# Fitting a helical minibinder to a DUF1499 domain

The site on this DUF1499 domain-containing protein, from a Gemmatimonadota bacterium, posed a problem of mixed chemistry. Hydrophobic side chains lay among arginines and the polar backbone groups of loops. A binder had to cover the oily surfaces while replacing the hydrogen bonds to water that any buried polar group would give up.

Target sequence: MTIRTALGLLAAVGAWGGVWFVAQSAPVPDGLGVVDGELAPCPGTPNCVRTEDGGHLVLRDNTEATWGRLVELVSSMPRTRIARETDRYIRAEARTAVFRFIDDLELLWLQDSGQVQVRSASRLGAGDLGVNARRLEQLRSLAREAGLTLPPD

Starting binder, 82 residues: MSEEEREEKFEFFLEHMKELFEKNGFSESILEKLKPELREKFDEAVEIIGDPGPADIFDIALFLFFFFLPEIILLSIEEKKQ

Co-folded model of the target and the binder:
Amino acid sequence: MTIRTALGLLAAVGAWGGVWFVAQSAPVPDGLGVVDGELAPCPGTPNCVRTEDGGHLVLRDNTEATWGRLVELVSSMPRTRIARETDRYIRAEARTAVFRFIDDLELLWLQDSGQVQVRSASRLGAGDLGVNARRLEQLRSLAREAGLTLPPD
Amino acid sequence: MSEEEREEKFEFFLEHMKELFEKNGFSESILEKLKPELREKFDEAVEIIGDPGPADIFDIALFLFFFFLPEIILLSIEEKKQ
Repeated sequence: MTIRTALGLLAAVGAWGGVWFVAQSAPVPDGLGVVDGELAPCPGTPNCVRTEDGGHLVLRDNTEATWGRLVELVSSMPRTRIARETDRYIRAEARTAVFRFIDDLELLWLQDSGQVQVRSASRLGAGDLGVNARRLEQLRSLAREAGLTLPPD
Repeated sequence: MSEEEREEKFEFFLEHMKELFEKNGFSESILEKLKPELREKFDEAVEIIGDPGPADIFDIALFLFFFFLPEIILLSIEEKKQ
């Protein structure tokens, strides 16, 4: 191991410990959940995305069984666990591999229409270079590939 | 993971790395000099994590930014002397 590599490793480990501590200390943001039949609007920062009318997931079969399979699909995503669940709503916490940053992924089953509103947001920071948008697109793709949702128009 | 997926993820990683360089006042020319070493370490990280998601790519970039920080600083000092 070269001295450059050793110094780099020390810097990375030190930064890891500090950032990891901050990431683990992030509380659940205020205002998550369901208000008036919808997930909370995004606060205008790039690190939050929410599906809007015409962009919700559309369940292929509008049943509790299909919703349950979608919830299981979410829990199968990397380092993702369901932190809160009701009959029509989940909040999952997705943690990153190295620093364990937490993003909240919320799904709301709009049972009357067979649609699912999705919100993905980071707890810390304001920018995300499109990470939450990419998570939403990953979920759309996985759900479509699993036969749980209809393709977009 | 296909080679196309890996290339797409490496390009996304480089976008994060460029932002980290810019926000910390390091020139992109230094990033270009380090790109082969960054690619090597990125590929190692992908093998360890196994199919990193979008947020994992950011994590890799941040970790490697700190890992390479001593060399980034040295190269930045050398560049400014010219």

All structures and changes in binding described here came from a computational model's assessment of predicted interfaces, not from measurement.

The binder's third helix supplied most of the starting interface, running from target Val131 and Arg134, past the segment from Thr96 to Phe101, to the target's N-terminal helix. The binder's first helix lay against target Leu129 and its neighbours. Each mutant was made from, and compared with, the best design so far, called the template.

## p.Leu62Ile

The p.Leu62Ile mutant scored below the template. Binder Leu62, in the third helix, had rested against target Phe99 and Phe101, whereas the mutant could not be placed reliably. Isoleucine is similarly hydrophobic but branches closer to the backbone, which may have suited both the helix and these rings less well.

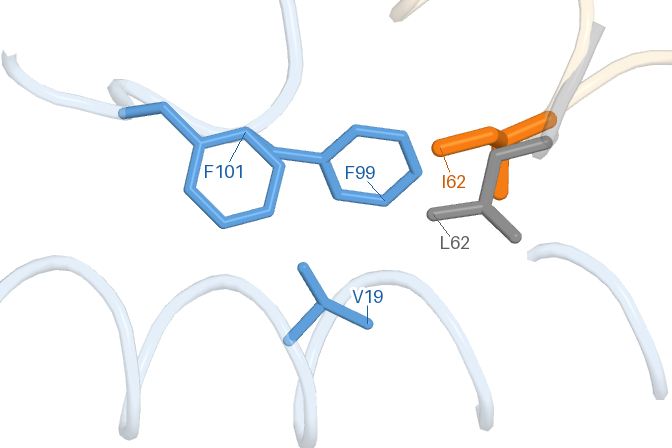
The p.Leu62Ile change, with the old side chain in gray, the new one in orange, and target Val19, Phe99 and Phe101 in blue. Only one of the repeated predictions is pictured each time, with dashes for its possible hydrogen bonds; the discussion ignores those that don't recur across predictions.

## p.Asp56Asn

With p.Asp56Asn, the binder underperformed in silico. Asp56, early in its third helix, had formed a salt bridge with target Arg79 and a hydrogen bond to the backbone of target Ala97. Asparagine keeps the size but removes the charge, so the salt bridge was a likely casualty, although no dependable bound structure emerged.

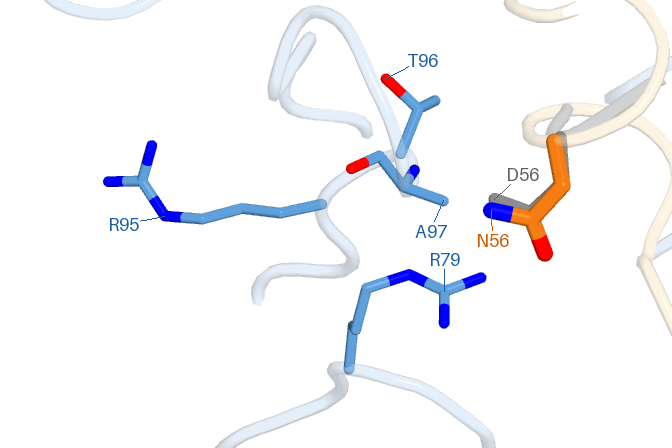
The p.Asp56Asn mutant laid onto the template's pose, beside target Arg79, Arg95, Thr96 and Ala97.

## p.Ala55Ser + p.Asp56Glu

The double mutant p.Ala55Ser + p.Asp56Glu scored below the template. Binder Ala55 had only grazed target Thr96, Asp103, Val131 and Arg135. Serine added a hydroxyl there, while glutamate lengthened the acidic side chain that had paired with target Arg79. Either could have disturbed the fit, but the mutant's placement was uncertain and their effects could not be separated.

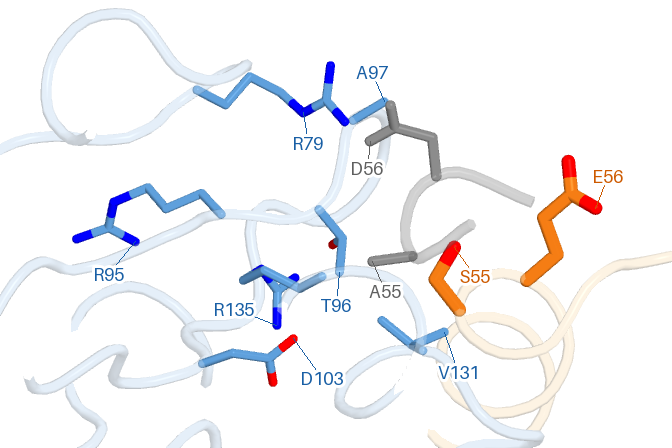
The p.Ala55Ser + p.Asp56Glu changes among target residues including Arg79, Thr96, Asp103 and Arg135.

## p.Phe12Tyr + p.Glu19Tyr

Together, p.Phe12Tyr + p.Glu19Tyr outperformed the template in silico. In the binder's first helix, Phe12 had lain against target Leu129, Val131 and Arg134. Tyr12 kept the Arg134 contact and hydrogen-bonded to the backbone of Leu129 and Val131, which phenylalanine's side chain cannot do. Binder Tyr19 touched target Leu129, as the glutamate had, but offered it a more hydrophobic surface. Either change might have accounted for the gain, and both were carried forward.

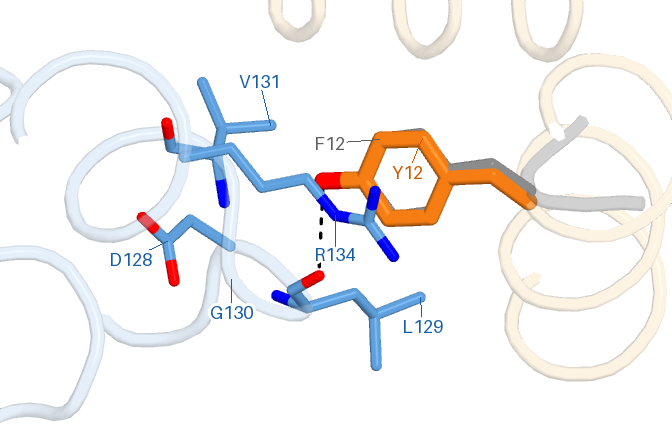
The p.Phe12Tyr change beside target Asp128, Leu129, Gly130, Val131 and Arg134.

## p.Tyr19Glu + p.Leu62Val

The combination p.Tyr19Glu + p.Leu62Val underperformed the new template in silico. It removed the ring that had met target Leu129 and shortened the side chain that had reached target Phe99 and Phe101. Valine shares isoleucine's early branching and may have shared its drawback, but with paired changes and no trustworthy pose, the cause remained open.

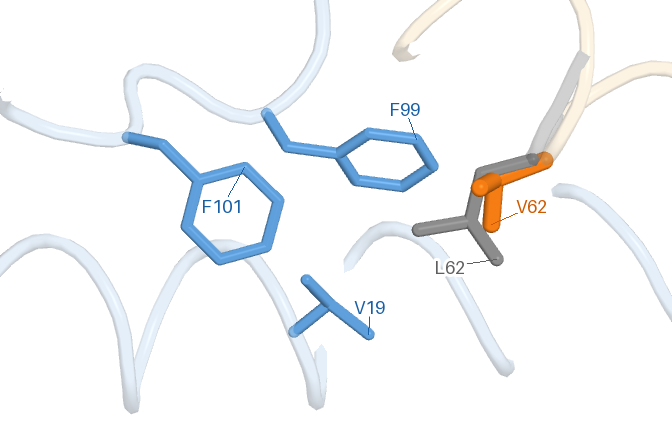
The p.Leu62Val change near target Val19, Phe99 and Phe101.

## p.Asp59Glu

The p.Asp59Glu mutant scored far below the template. Binder Asp59, in the third helix, had nestled against the target, hydrogen-bonding to Thr96 and to the backbone of Ala97, Val98 and Phe99. Consecutive backbone amides can cradle a carboxylate, but only at the proper distance. An extra methylene probably spoiled that geometry, and the model found no convincing placement for the mutant.

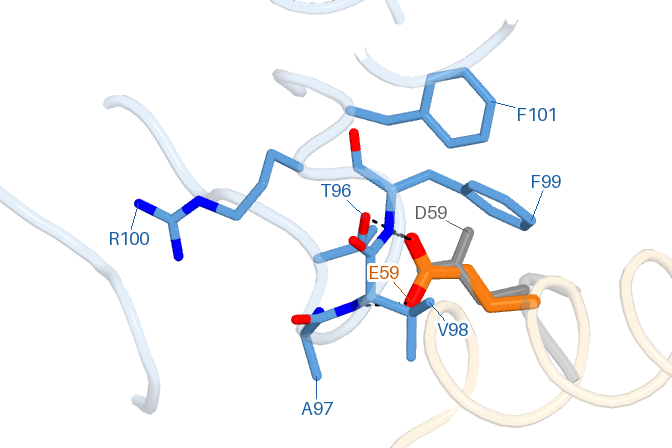
The p.Asp59Glu change against the target segment from Thr96 to Phe101.

## p.His16Arg

In silico, p.His16Arg underperformed the template. Binder His16 had sat between the tyrosines of the first helix, touching target Leu129. A long, charged arginine may have covered this leucine less well than a compact ring, though the mutant's position was too uncertain to show it.

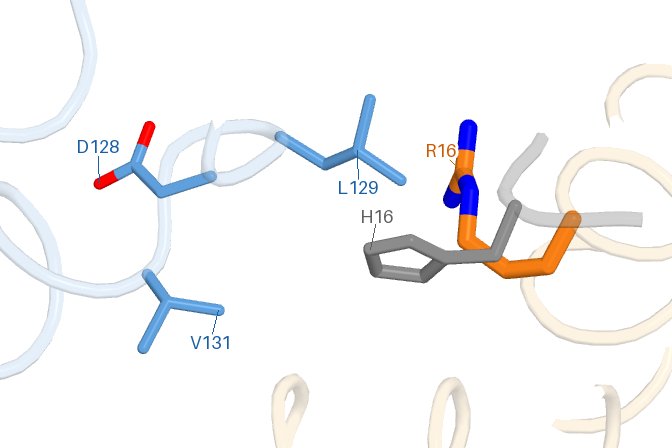
The p.His16Arg change near target Asp128, Leu129 and Val131.

## p.Tyr12Glu

The binder carrying p.Tyr12Glu scored below the template. Glu12 still touched target Arg134 and gained a salt bridge with it, but the hydrogen bonds to the backbone of target Leu129 and Val131 disappeared. Binder Phe58 also lost contact with target Phe101. The new charge pair apparently did not repay these losses.

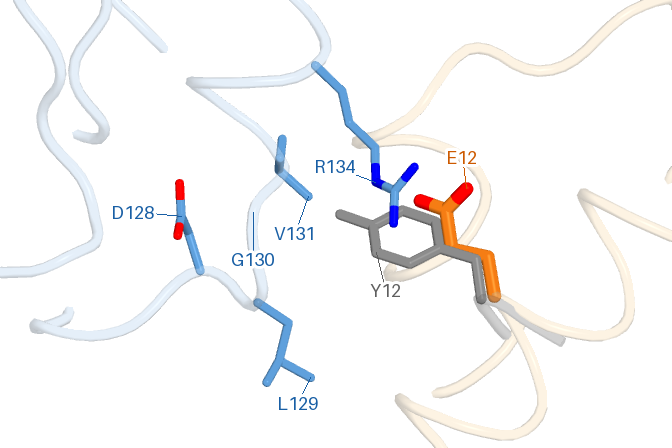
The p.Tyr12Glu change beside target Asp128 to Val131 and Arg134.

## p.Asp59Phe

By a large margin, p.Asp59Phe underperformed in silico, and no reliable complex was predicted. A ring might seem a natural partner for target Val98 and Phe99, but it could not replace the hydrogen bonds of binder Asp59. Taken with the glutamate result, this suggested that the position required both polarity and a short reach.

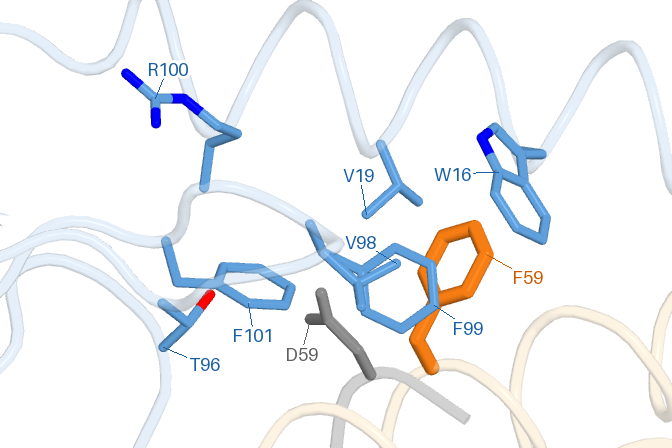
The p.Asp59Phe change among target residues including Trp16, Thr96, Val98 and Phe99.

## p.Leu74Glu

The p.Leu74Glu mutant scored above the template and replaced it. Neither side chain at this position, late in the binder's third helix, made lasting contact with the target, yet the interface shifted. Binder Phe63 and Phe66 left target Ala12 for target Trp16, the backbone of Phe63 gained a hydrogen bond to that tryptophan, and binder Phe67 left target Gly8. An indole offers much more surface than a methyl group, which may explain the gain. The contacts did not reveal how Glu74 brought about the shift.

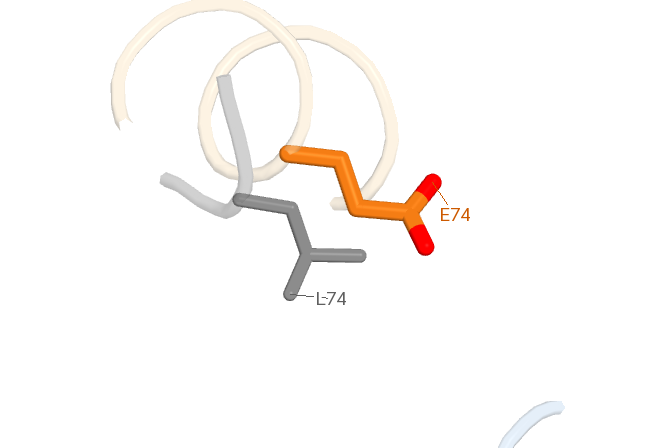
The p.Leu74Glu change, with no target residue close enough to be drawn.

## p.Glu71Asp

The p.Glu71Asp change left the binder scoring below the template. Glu71, in its third helix, had paired with target Arg4 in the starting design but had no steady partner by this stage. Asp71 restored that salt bridge, while binder Phe63 and Phe66 slipped from target Trp16 back to Ala12 and binder Phe67 returned to target Gly8. The tryptophan contacts seemed to be worth more than the ion pair.

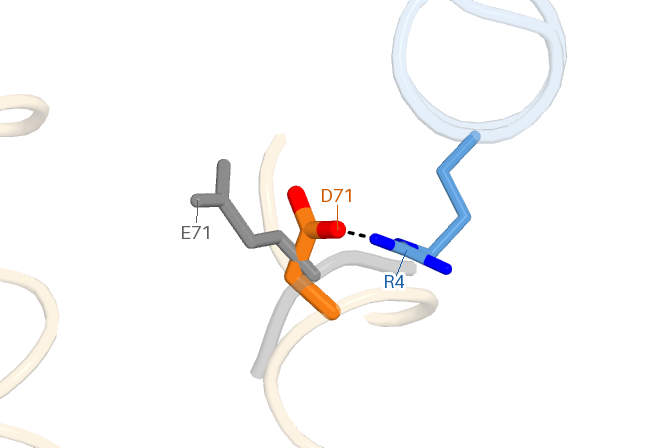
The p.Glu71Asp change beside target Arg4.

## p.Pro54Tyr

The p.Pro54Tyr mutant underperformed in silico. At the start of the binder's third helix, Pro54 had fitted against target Val131 and Arg134, whereas tyrosine met only Arg134. Binder Tyr12 lost its hydrogen bond to Val131, and target Trp16 lost its hydrogen bond with binder Phe63 and its packing with Phe66. The larger ring probably displaced the binder, and new contacts with target Ala12 and Ala97 did not appear to compensate.

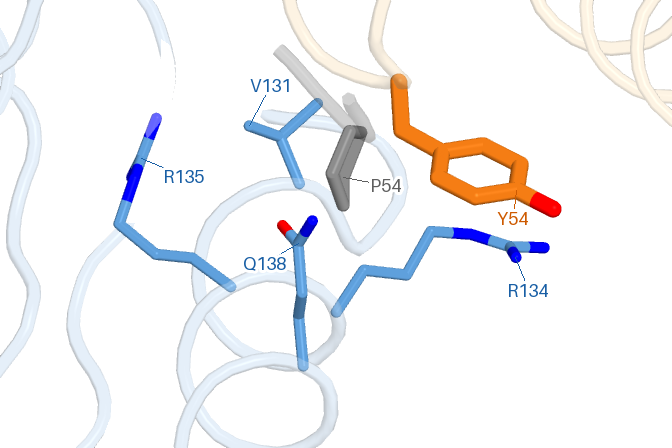
The p.Pro54Tyr change near target Val131, Arg134, Arg135 and Gln138.

## p.Gly53Thr

With p.Gly53Thr, the binder outperformed the template in silico. Gly53, in the loop before its third helix, had made no persistent contact, but threonine reached target Pro78 without costing any existing interaction. This added packing was the simplest explanation, although threonine may also have stiffened the loop. The change was carried forward.

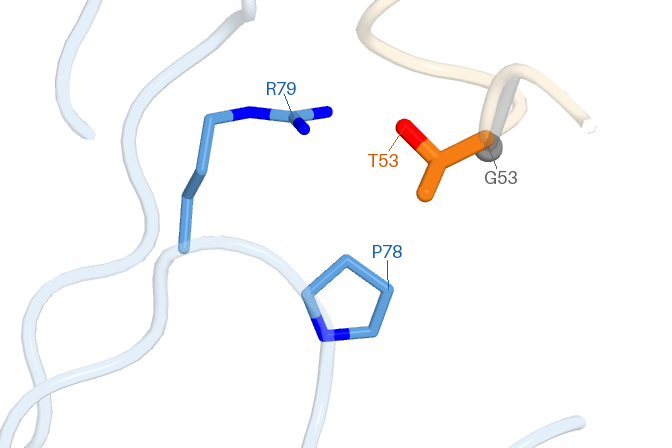
The p.Gly53Thr change beside target Pro78 and Arg79.

## p.Tyr12Leu

The p.Tyr12Leu mutant scored below the updated template. Binder Leu12 still touched target Arg134 but gave up the packing against target Leu129 and the backbone hydrogen bonds to Leu129 and Val131. Binder Tyr19 also parted from Leu129. Since neither leucine nor glutamate had matched tyrosine, contact with the arginine alone seemed insufficient.

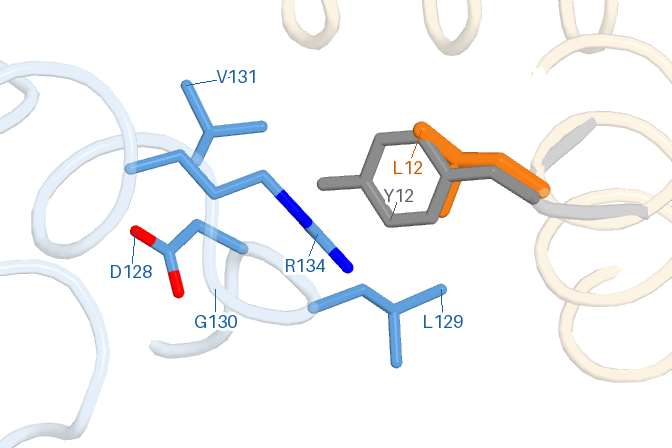
The p.Tyr12Leu change beside target Asp128 to Val131 and Arg134.

## p.Glu71Asp on the Thr53 template

Repeated on the template containing Thr53, p.Glu71Asp underperformed in silico. Binder Asp71 again paired with target Arg4, and binder Pro70 met target Leu7, while binder Phe63 and Phe66 exchanged target Trp16 for Ala12. The recurrence suggested that this salt bridge and the tryptophan contacts favored different placements of the helix.

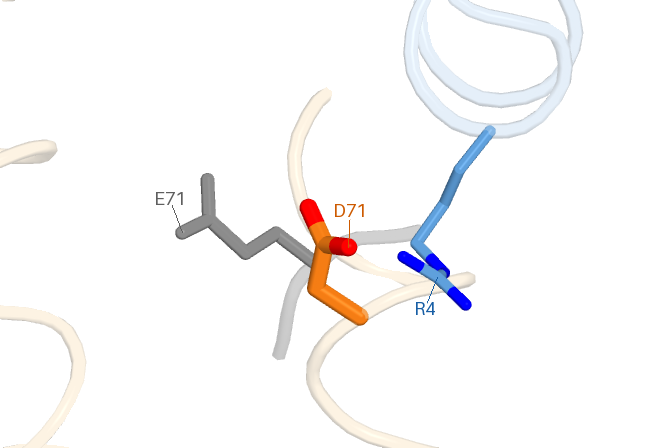
The p.Glu71Asp change shown with target Arg4.

## p.Leu38Met

The p.Leu38Met mutant scored about level with the template and was not retained. Neither residue at this position in the binder's second helix engaged the target steadily, and exchanging hydrophobic side chains of similar size apparently mattered little.

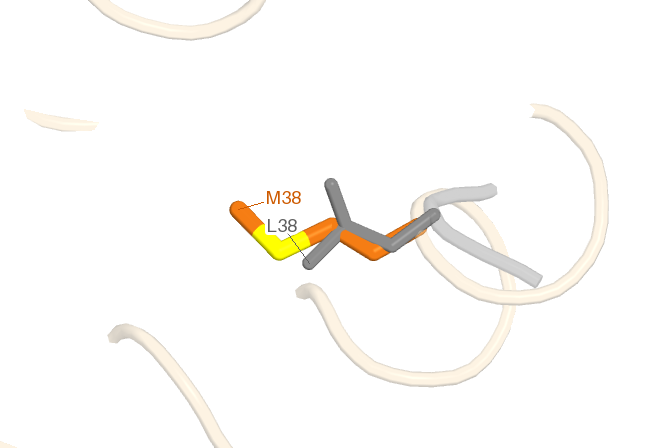
The p.Leu38Met change, with no target residue near enough to appear.

## p.Leu64Phe

In silico, p.Leu64Phe underperformed the template. Although binder position 64 lay in the third helix, neither leucine nor phenylalanine held a contact with the target, so the interface did not explain the result. Crowding within the binder was one possibility.

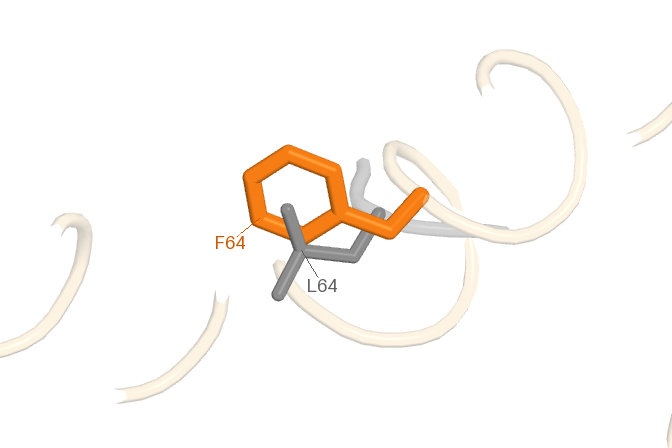
The p.Leu64Phe change, with no target residue within drawing distance.

## p.Tyr19Glu + p.Ile48Leu

The pair p.Tyr19Glu + p.Ile48Leu scored below the template. Binder Glu19 still touched target Leu129, and position 48, in the binder's second helix, had no stable target partner before or after. Farther away, binder Phe63 and Phe66 moved from target Trp16 to Ala12, and binder Phe67 met target Gly8. That rearrangement may have caused the decline, but it could not be assigned to either change.

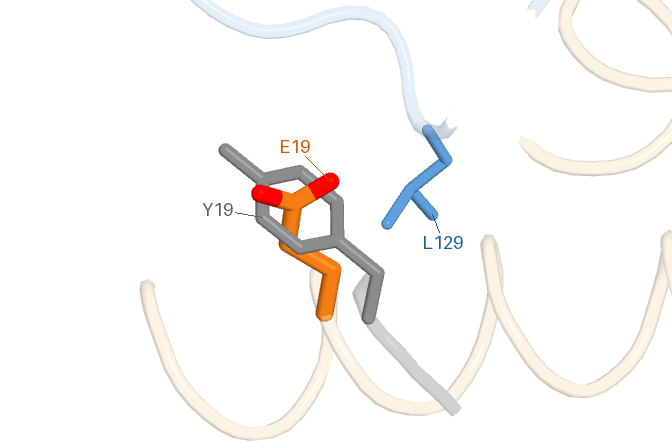
The p.Tyr19Glu change beside target Leu129.

## p.Tyr19Glu + p.Glu44Ile

The p.Tyr19Glu + p.Glu44Ile mutant underperformed in silico. Binder position 44, also in the second helix, made no sustained target contact with either side chain, and Glu19 stayed against target Leu129. The binder's phenylalanines again traded target Trp16 for Ala12 and Gly8. Every mutant that restored Glu19 had scored below its template, which pointed toward tyrosine there, although that change was never tested alone.

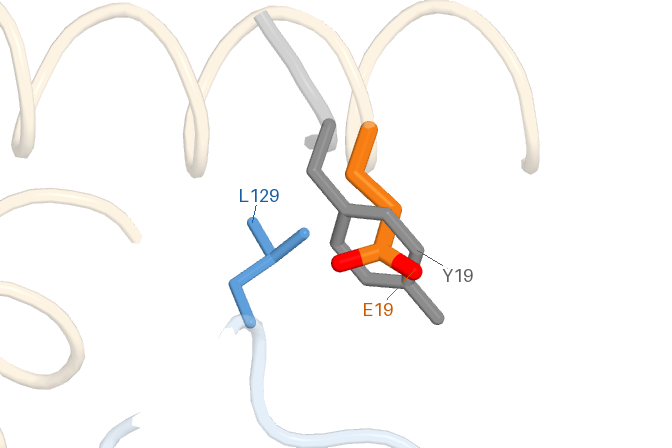
The p.Tyr19Glu change shown with target Leu129.

## p.Phe12Tyr + p.Glu19Tyr + p.Gly53Thr + p.Leu74Glu

The best design overall carried p.Phe12Tyr + p.Glu19Tyr + p.Gly53Thr + p.Leu74Glu. It scored far above the starting binder, and its interface was predicted with confidence.

Final sequence: MSEEEREEKFEYFLEHMKYLFEKNGFSESILEKLKPELREKFDEAVEIIGDPTPADIFDIALFLFFFFLPEIIELSIEEKKQ

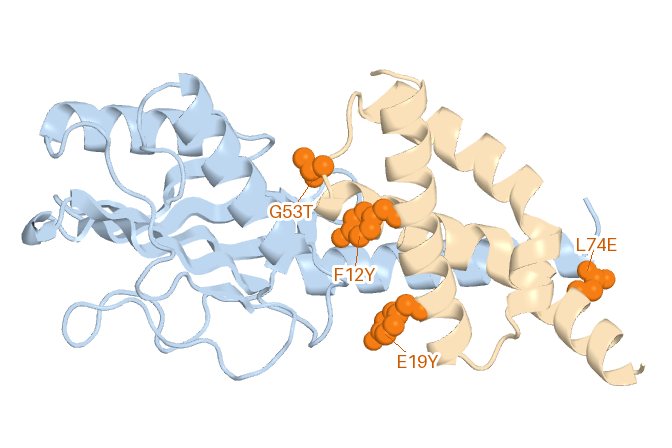
The whole final complex, with the target in pale blue, the binder in pale orange, and side chains that differ from the start as orange spheres.

The predictions favored short acidic side chains at the centre of the interface. Binder Asp59, bonded to the target segment from Thr96 to Phe99, was the most sensitive position tested, and binder Asp56 supplied the charge opposite target Arg79. Around them, binder Phe58 and Leu62 covered target Phe101, binder Ile49 met target Ala97, and binder Thr53 reached target Pro78. A compact proline at binder position 54 suited target Val131 and Arg134.

On either side, the predictions favored rings. Binder Tyr12, His16 and Tyr19 gathered around target Leu129, with Tyr12 also hydrogen-bonding to the target backbone. Binder Phe63, Phe66 and Phe67 lay against target Trp16, and glutamate was preferred to leucine at binder position 74, apparently for indirect reasons.

The predictions argued against lengthening Asp59 or making it aromatic, neutralizing Asp56, placing an early-branching side chain at binder position 62, and introducing Arg16, Tyr54 or Phe64 into the binder. They also disfavored salt bridges to target Arg4 or Arg134 when these came at the expense of the Trp16 packing or the hydrogen bonds to the target's backbone.